# Editing an antibody against Cx9C motif-containing protein 4

Our target was mitochondrial Cx9C motif-containing protein 4 from Torulaspora.

Target sequence: MSDPCKPEACAIQNCLISSDYKESKCQDLVDQLYRCCDKFYKEDGKENKSPCCPKPDLLALKMKQRGL

Starting Fv, with heavy (HC) and light (LC) chains each numbered sequentially: VH: EVKLVESGGGLVQPGGSRKLSCAASGFFDFVFSMAWVRQAPGKGPEWVAFIGLDGEDKYYADTVTGRFTISRENAKNTLYLEMSSLRSEDTAMYYCARVVSKNLRFNLIDYWGQGTSVTVSS VL: DVVMTQTPLSLPVSLGDQASISCRSSQSLLDSDGNTLLHWYLQKPGQSPKLLIYKASNRFSGVPDRFSGSGSGTDFTLKISRVEAEDLGVYFCSQTLVSPTTFGGGTKLEIK

A model of the two together, with the target as the first chain:
């Protein structure tokens, strides 16, 4: 099975094109990616690595900065 | 903002090998597809290779298939191009490019790196 | 492969002139969603290409409004309403509808 957060990562790219690069309209999708990545790292028996996700320490920093 | 910096170019003999790197920074580099594009002197750009955002989907131009390998390390925000069996026609400036994909299809190159020069000459 | 043909190869202009660059594709660039996947880049001397116009007519971030793109199907035009010295360089069109992505050979904008 591919990376479980790949759909969330793809959605950000789709948003950039459809919003004509209005990045402010895509920030909820960034939050959704981070939430997906947080869930991924917390699940038992899963690999610690996802190509679509920041490393756990960076993820925690980014989520704190965004109030998540 | 988005910044792409290539390295690893130089002079190489025909039949030789070279590995290019691209250091990426800016908005969500590991969530974007990436490509290598080359430009021979006095010519238009030529797409070389594409890699999907998770490193799984890889595609190559017919002119390089079997000789070049694209890869990425998303944890390091780095894109690679391994080149082997180099020929004089591979002489070009090689650019790392950020690709915006729509529904996992190549849609647009929005940022290019500075380029690194590869010269294949005896 | 989709062939992209640009004319002219070289376009000498005076500052303040309008400039017009043509790009023709060997097949329609209209996708099923109604988007035209034709893009324009400027490569200034000694620099890498920079995106100017995407999807035929949309200006990328930071691109002055004196640049405009138009056209559909197979015939496309980039216009510069008042050429400035910083506009000099080589302009490339590109299509992303059909794999592989292909580029035109370029049009060199030169100041007389």
């Amino acid at each position: 099975m591919s990376d479980p957060c790949k759909p969330e990562a793809c959605a950000i790219q789709n948003c950039l094109i459809s919003s004509d690069y209005k990045e402010s309209k895509c920030q909820d999708l960034v939050d959704q990616l981070y939430r997906c990545c947080d869930k991924f790292y917390k699940e038992d028996g899963k690999e610690n690595k996802s190509p679509c996700c920041p490393k756990p320490d960076l993820l925690a920093l980014k989520m704190k900065q965004r109030g998540l | 903002e988005v910044k792409l910096v290539e390295s690893g170019g130089g002079l190489v003999q025909p039949g030789g090998s070279r590995k290019l790197s691209c250091a990426a920074s800016g908005f969500f580099d590991f969530v974007f597809s990436m490509a290598w594009v080359r430009q021979a002197p006095g010519k238009g750009p030529e797409w070389v290779a594409f890699i999907g955002l998770d490193g799984e989907d890889k595609y190559y131009a017919d002119t390089v298939t079997g000789r070049f390998t694209i890869s990425r390390e998303n944890a390091k925000n780095t894109l690679y191009l391994e080149m082997s069996s180099l020929r004089s026609e591979d002489t070009a400036m090689y650019y790392c490019a950020r690709v915006v994909s729509k529904n996992l299809r190549f849609n647009l190159i929005d940022y290019w790196g500075q380029g690194t020069s590869v010269t294949v000459s005896s | 492969d989709v062939v992209m043909t640009q004319t002219p190869l070289s376009l000498p202009v005076s500052l303040g002139d309008q400039a017009s660059i043509s790009c023709r594709s060997s097949q329609s660039l209209l996708d099923s969603d109604g988007n035209t996947l034709l893009h324009w880049y400027l490569q200034k001397p000694g620099q890498s290409p920079k995106l100017l116009i995407y999807k035929a007519s949309n200006r990328f971030s930071g691109v002055p409004d004196r640049f405009s793109g138009s056209g559909s199907g197979t015939d496309f035009t980039l216009k510069i309403s008042r050429v400035e010295a910083e506009d000099l360089g080589v302009y490339f069109c590109s299509q992303t509808l059909v794999s592989p992505t292909t580029f035109g050979g370029g049009t060199k904008l030169e100041i007389k």

Every structure here was generated by a model, and every effect on binding was computed from those structures, not measured.

## HC L53->Y + HC V99->T + HC K102->F

HC L53 rested against target A9 and C10, while HC V99 grazed Q13 and HC K102 grazed N14 and I17. With all three replaced, predicted binding was much weaker. The variant could not be placed reliably on the target. Crowding by the new aromatic rings was one possibility, but we could not single out an edit.

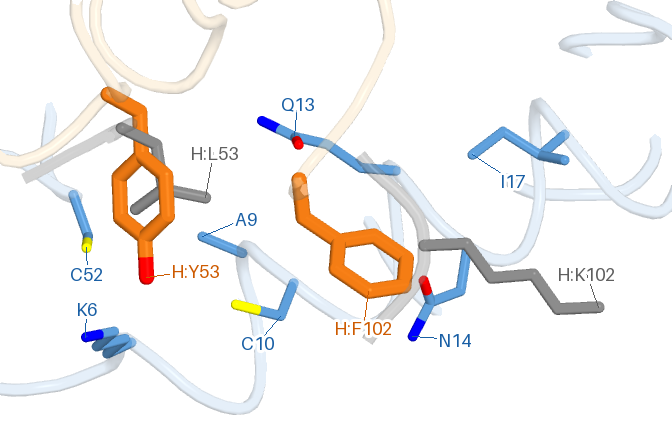
HC L53->Y and HC K102->F near target A9, C10, N14 and I17, with old side chains gray, new ones orange and target residues blue. Here and below, any dashes link polar atoms that lie close in one sampled model; the text follows the consensus of the predictions, so the two can differ.

## HC F28->S

HC F28, in CDR-H1, only brushed target Y34. Swapping it for serine was predicted to be tolerated. The serine made no lasting contact, suggesting that the ring contributed little in this pose.

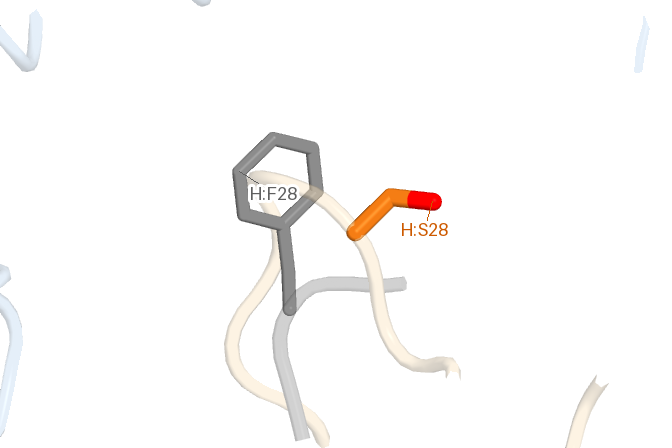
HC F28->S, with the old binder laid onto the new pose and no target residue close enough to draw.

## HC F30->L

Nearby HC F30 had no consistent contact with the target. With leucine there, predicted affinity rose, and this variant became the current lead.

The leucine settled against target I12, and HC D29 reached P54 and L58, although HC V31 lost its backbone hydrogen bond to Q13. A smaller, branched side chain probably let the loop fit this hydrophobic surface more closely.

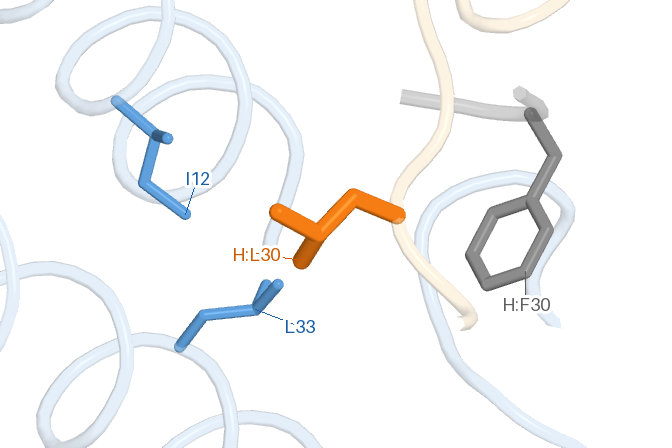
HC F30->L beside target I12 and L33, with the old binder laid onto the new pose.

## HC K102->Y

In the current lead, HC K102 of CDR-H3 lay against target I17. Tyrosine in its place was expected to reduce affinity sharply. No dependable pose emerged, so there were no contacts to tell us why.

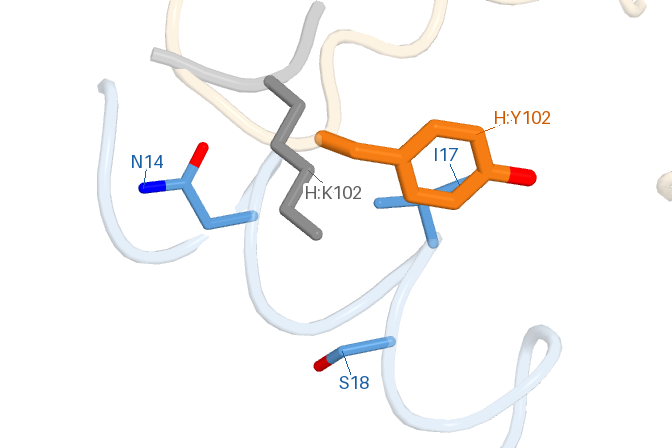
HC K102->Y near target N14, I17 and S18, with the variant laid onto the earlier design's pose.

## HC L104->E

HC L104 leaned on target K6. Glutamate left predicted affinity about level. You might have expected a salt bridge, but the acid only skimmed the lysine. Elsewhere, HC F106 gained contact with I17 and HC N103 lost a hydrogen bond to N14. The leucine seemed dispensable.

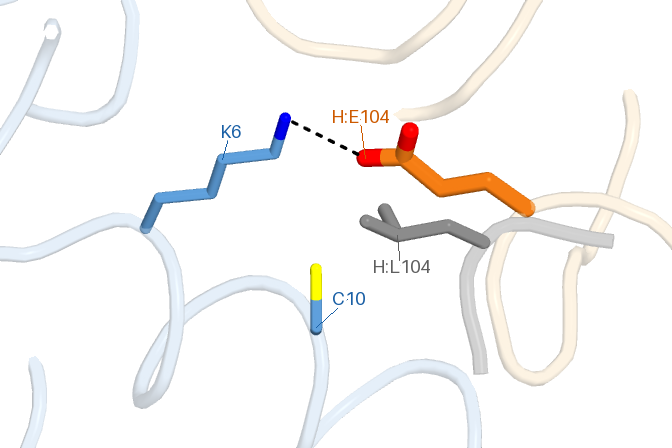
HC L104->E beside target K6 and C10.

## HC G52->D + HC K102->Y

HC G52, in CDR-H2, had no regular partner, and HC K102 lay against target I17. This pair was predicted to be tolerated, leaving the current lead in place.

The aspartate formed a salt bridge with K6 while HC D57 lost its own, apparently just an exchange of partners. The tyrosine covered N14 and I17, and HC L108 left I17. So the tyrosine that had fared badly alone could be accommodated, and its effect seemed to depend on its surroundings.

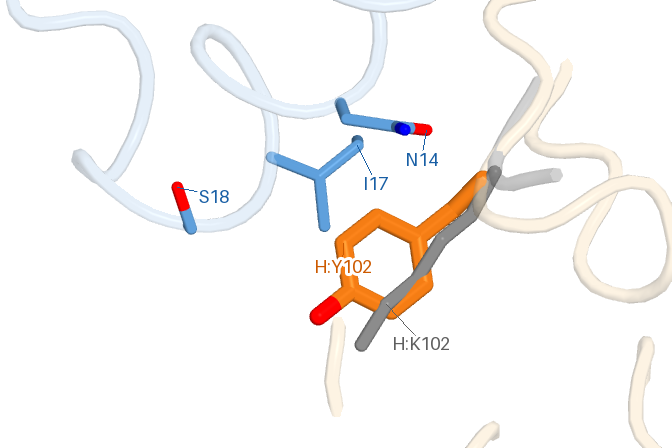
HC K102->Y beside target N14, I17 and S18.

## LC L30->V

LC L30, in CDR-L1, did not engage the target. Predicted binding was essentially unchanged with valine, which also stayed clear. HC N103 lost a hydrogen bond to target N14, at no evident cost.

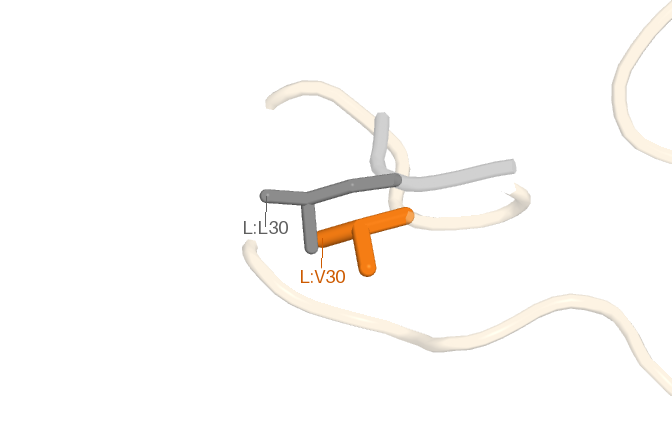
LC L30->V, with no target residue close enough to draw.

## HC D29->F + HC L104->G

HC D29 hydrogen-bonded to target Y34 and also touched P54, L58 and K62, while HC L104 leaned on K6. Together the edits were predicted to be advantageous, and both entered the current lead.

Yet neither new residue held a contact. The pose shifted, bringing HC F28 against target V30, L33 and Y34. HC L30 left I12, HC F32 left Q13, and HC D57 lost its salt bridge. The gain may have come from seating the F28 ring on a hydrophobic patch, though we could not credit either edit separately.

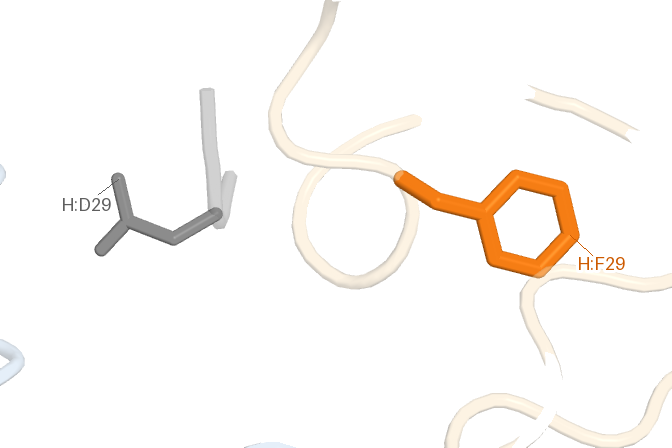
HC D29->F, with the old binder laid onto the new pose and no target residue close enough to draw.

## HC F32->G

HC F32 sat against target L16. When it became glycine, predicted affinity fell steeply, and the model found no convincing pose. Removing the ring probably both uncovered the leucine and loosened CDR-H1.

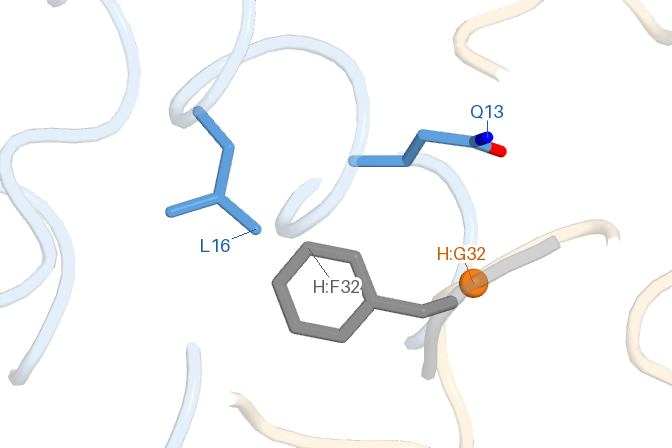
HC F32->G beside target Q13 and L16.

## HC S33->N + LC T101->Y

Neither HC S33 nor LC T101 kept up any contact with the target. Changing both made little difference to predicted affinity, and neither edit was retained.

The longer asparagine hydrogen-bonded to target Q13, while the tyrosine found no partner. HC D57 regained K6, and HC V100 and K102 reached Q13 and N14. Those gains may have been offset as HC F28 left V30, HC N107 left I17 and HC R98 lost a salt bridge to E23.

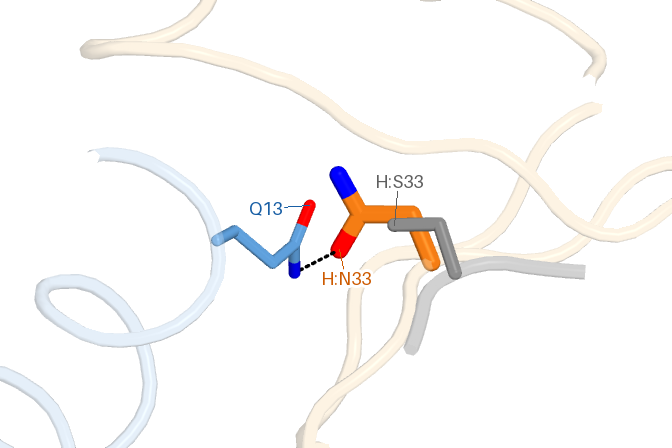
HC S33->N beside target Q13.

## HC F28->W + HC N107->F + LC K55->N

HC F28 nestled among target V30, L33, Y34 and P54. HC N107 touched I17 and hydrogen-bonded to Y21, and LC K55 formed a salt bridge with D20. These edits were predicted to be very damaging.

The tryptophan kept only V30, the phenylalanine kept only I17, and the asparagine lost D20. HC D110 and LC F60 picked up Y21, evidently without making up the difference. Poorer hydrophobic fit and lost polar bonds could each have contributed.

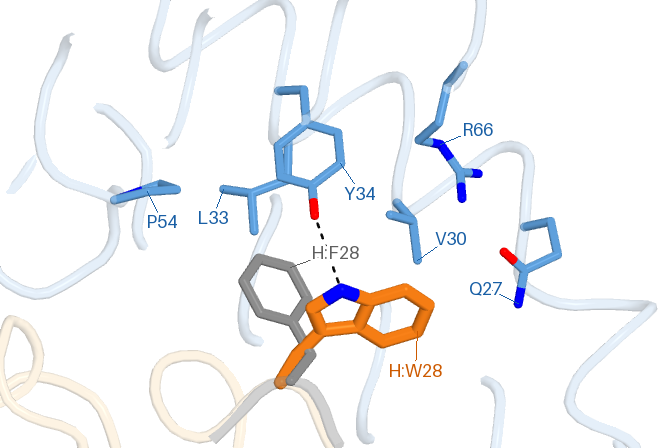
HC F28->W near target V30, L33, Y34 and P54.

## HC S101->R + LC K55->R

HC S101 made a backbone hydrogen bond to target Q13, and LC K55 paired with D20. With arginine at both sites, predicted binding was far weaker, and no trustworthy pose remained. Lysine to arginine preserves charge, so the added bulk at HC 101 was the likelier cause, though it was not tested alone.

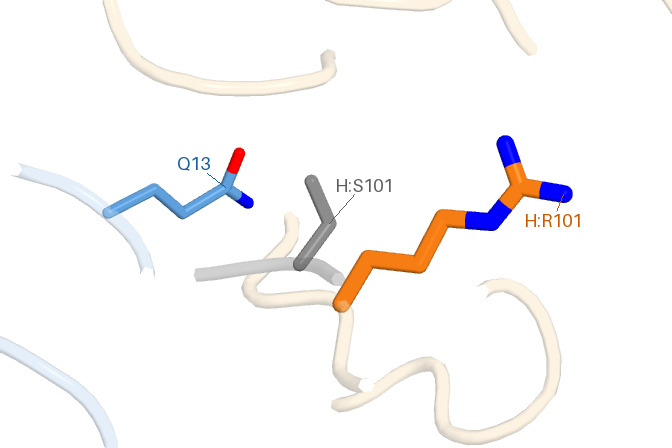
HC S101->R beside target Q13.

## HC D57->E + HC V100->L

HC D57 now only grazed target K6, while HC V100 fitted against L16, I17 and Y21. Lengthening both was expected to reduce affinity.

The glutamate did form a salt bridge with K6, and the leucine kept the valine's partners. However, HC F28 lost V30, HC R98 lost E23 and HC K102 lost I17. The longer side chains may have nudged the surrounding interface apart.

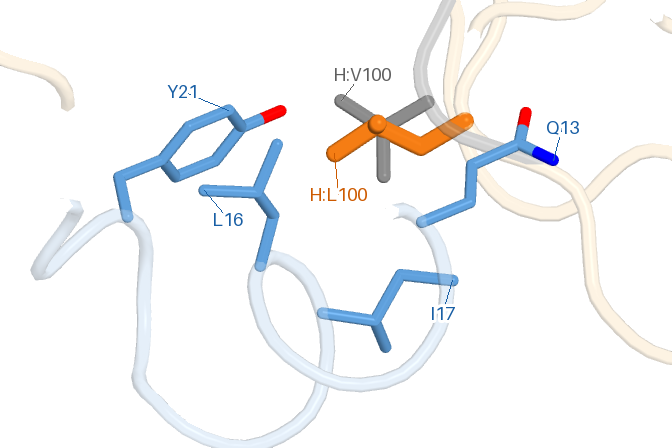
HC V100->L among target Q13, L16, I17 and Y21.

## HC S33->N + HC K102->Y + HC L108->I

HC S33 had no stable partner, HC K102 lay against target I17, and HC L108 against Y21. Predicted binding was stronger with this combination, which became the current lead.

The asparagine hydrogen-bonded to Q13, the tyrosine spread over N14 and I17, and the isoleucine touched I17 and Y21 only lightly. HC N103 gained a backbone hydrogen bond to N14. Most other changes echoed the earlier, neutral asparagine variant, so the edits may have worked together along this target helix. No single one could be credited.

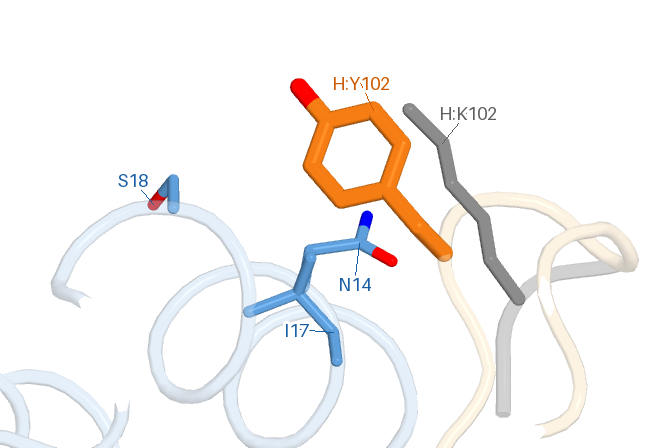
HC K102->Y beside target N14, I17 and S18.

## HC N33->L

HC N33 held that hydrogen bond to target Q13. With leucine, predicted affinity dropped substantially. The new side chain hardly reached Q13, and HC L53 lost contact with C10. Serine had managed here without the bond, so a bulky nonpolar group in a polar spot was probably part of the cost.

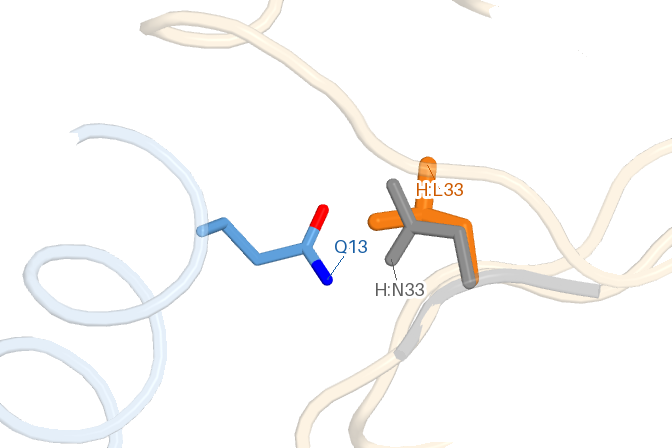
HC N33->L beside target Q13.

## HC N103->R + HC D110->S

HC N103 made backbone and side-chain hydrogen bonds with target N14, and HC D110 touched and hydrogen-bonded to Y21. Replacing both was predicted to be severely damaging. The variant had no reliable pose, plausibly because polar anchors on both sides of CDR-H3 were disturbed at once.

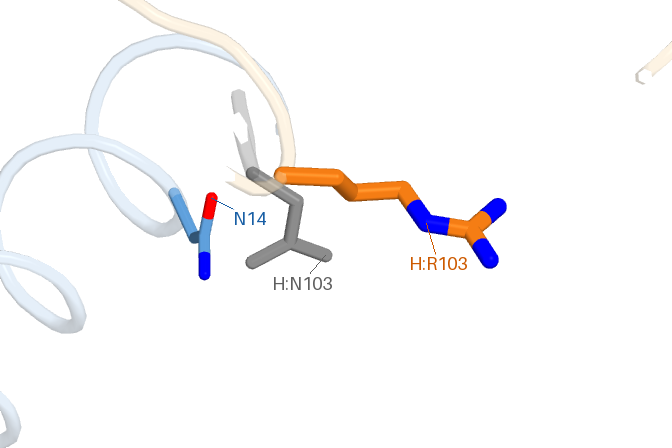
HC N103->R beside target N14.

## HC E56->S

HC E56, in CDR-H2, had no persistent target contact. Serine left predicted affinity much as it was, and the current lead stood. The serine just brushed target K6, whose charge HC D54 and D57 already met, so another acid was probably unnecessary.

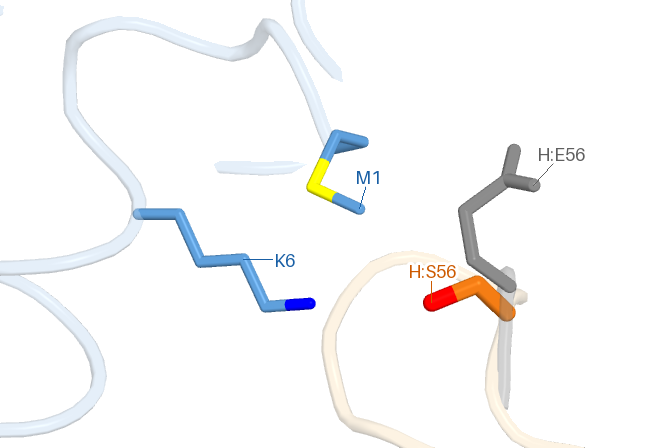
HC E56->S near target M1 and K6.

## The final design

The best design carried HC D29->F + HC F30->L + HC S33->N + HC K102->Y + HC L104->G + HC L108->I. Its predicted binding was far stronger than at the start, and its interface was modelled with confidence.

Final sequence: VH: EVKLVESGGGLVQPGGSRKLSCAASGFFFLVFNMAWVRQAPGKGPEWVAFIGLDGEDKYYADTVTGRFTISRENAKNTLYLEMSSLRSEDTAMYYCARVVSYNGRFNIIDYWGQGTSVTVSS VL: DVVMTQTPLSLPVSLGDQASISCRSSQSLLDSDGNTLLHWYLQKPGQSPKLLIYKASNRFSGVPDRFSGSGSGTDFTLKISRVEAEDLGVYFCSQTLVSPTTFGGGTKLEIK

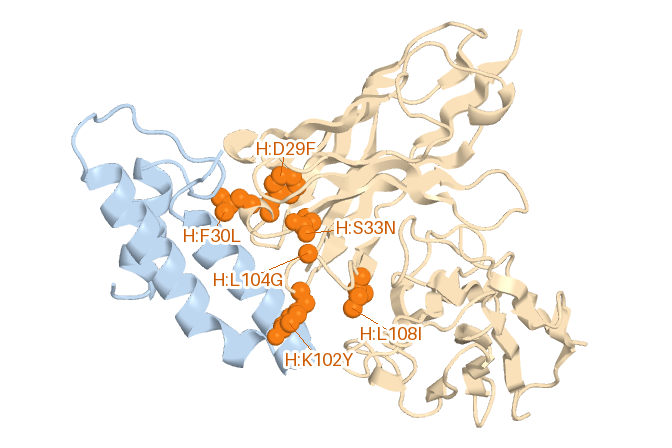
The whole final complex, with the target pale blue, the binder pale orange and side chains that differ from the start as orange spheres.

## What this target wants from a binder

The predictions favored hydrophobic side chains of well-matched size. HC F28 covered target L33, Y34 and P54, HC L30 met C52 through P54, and HC V31 and L53 flanked A9. HC F32 covered L16, while HC V100, Y102 and F106 gathered around I17. The tyrosine was favored only in combination.

They also favored compact polar partners: HC N33 and backbone bonds from HC V31 and S101 for target Q13, HC N103 for N14, and HC D110 for Y21. LC Y54 and F60 also lay against Y21, with the former hydrogen-bonding to D20. The acids HC D54 and D57 met K6, and further acids nearby brought no predicted gain.

What should you avoid? The predictions argued most directly against stripping the ring from HC 32 or putting leucine at HC 33. Less certainly, because the edits came in groups, they disfavored larger residues at HC 28, 53, 100, 101 and 103, and giving up the polar partners of target D20 and Y21.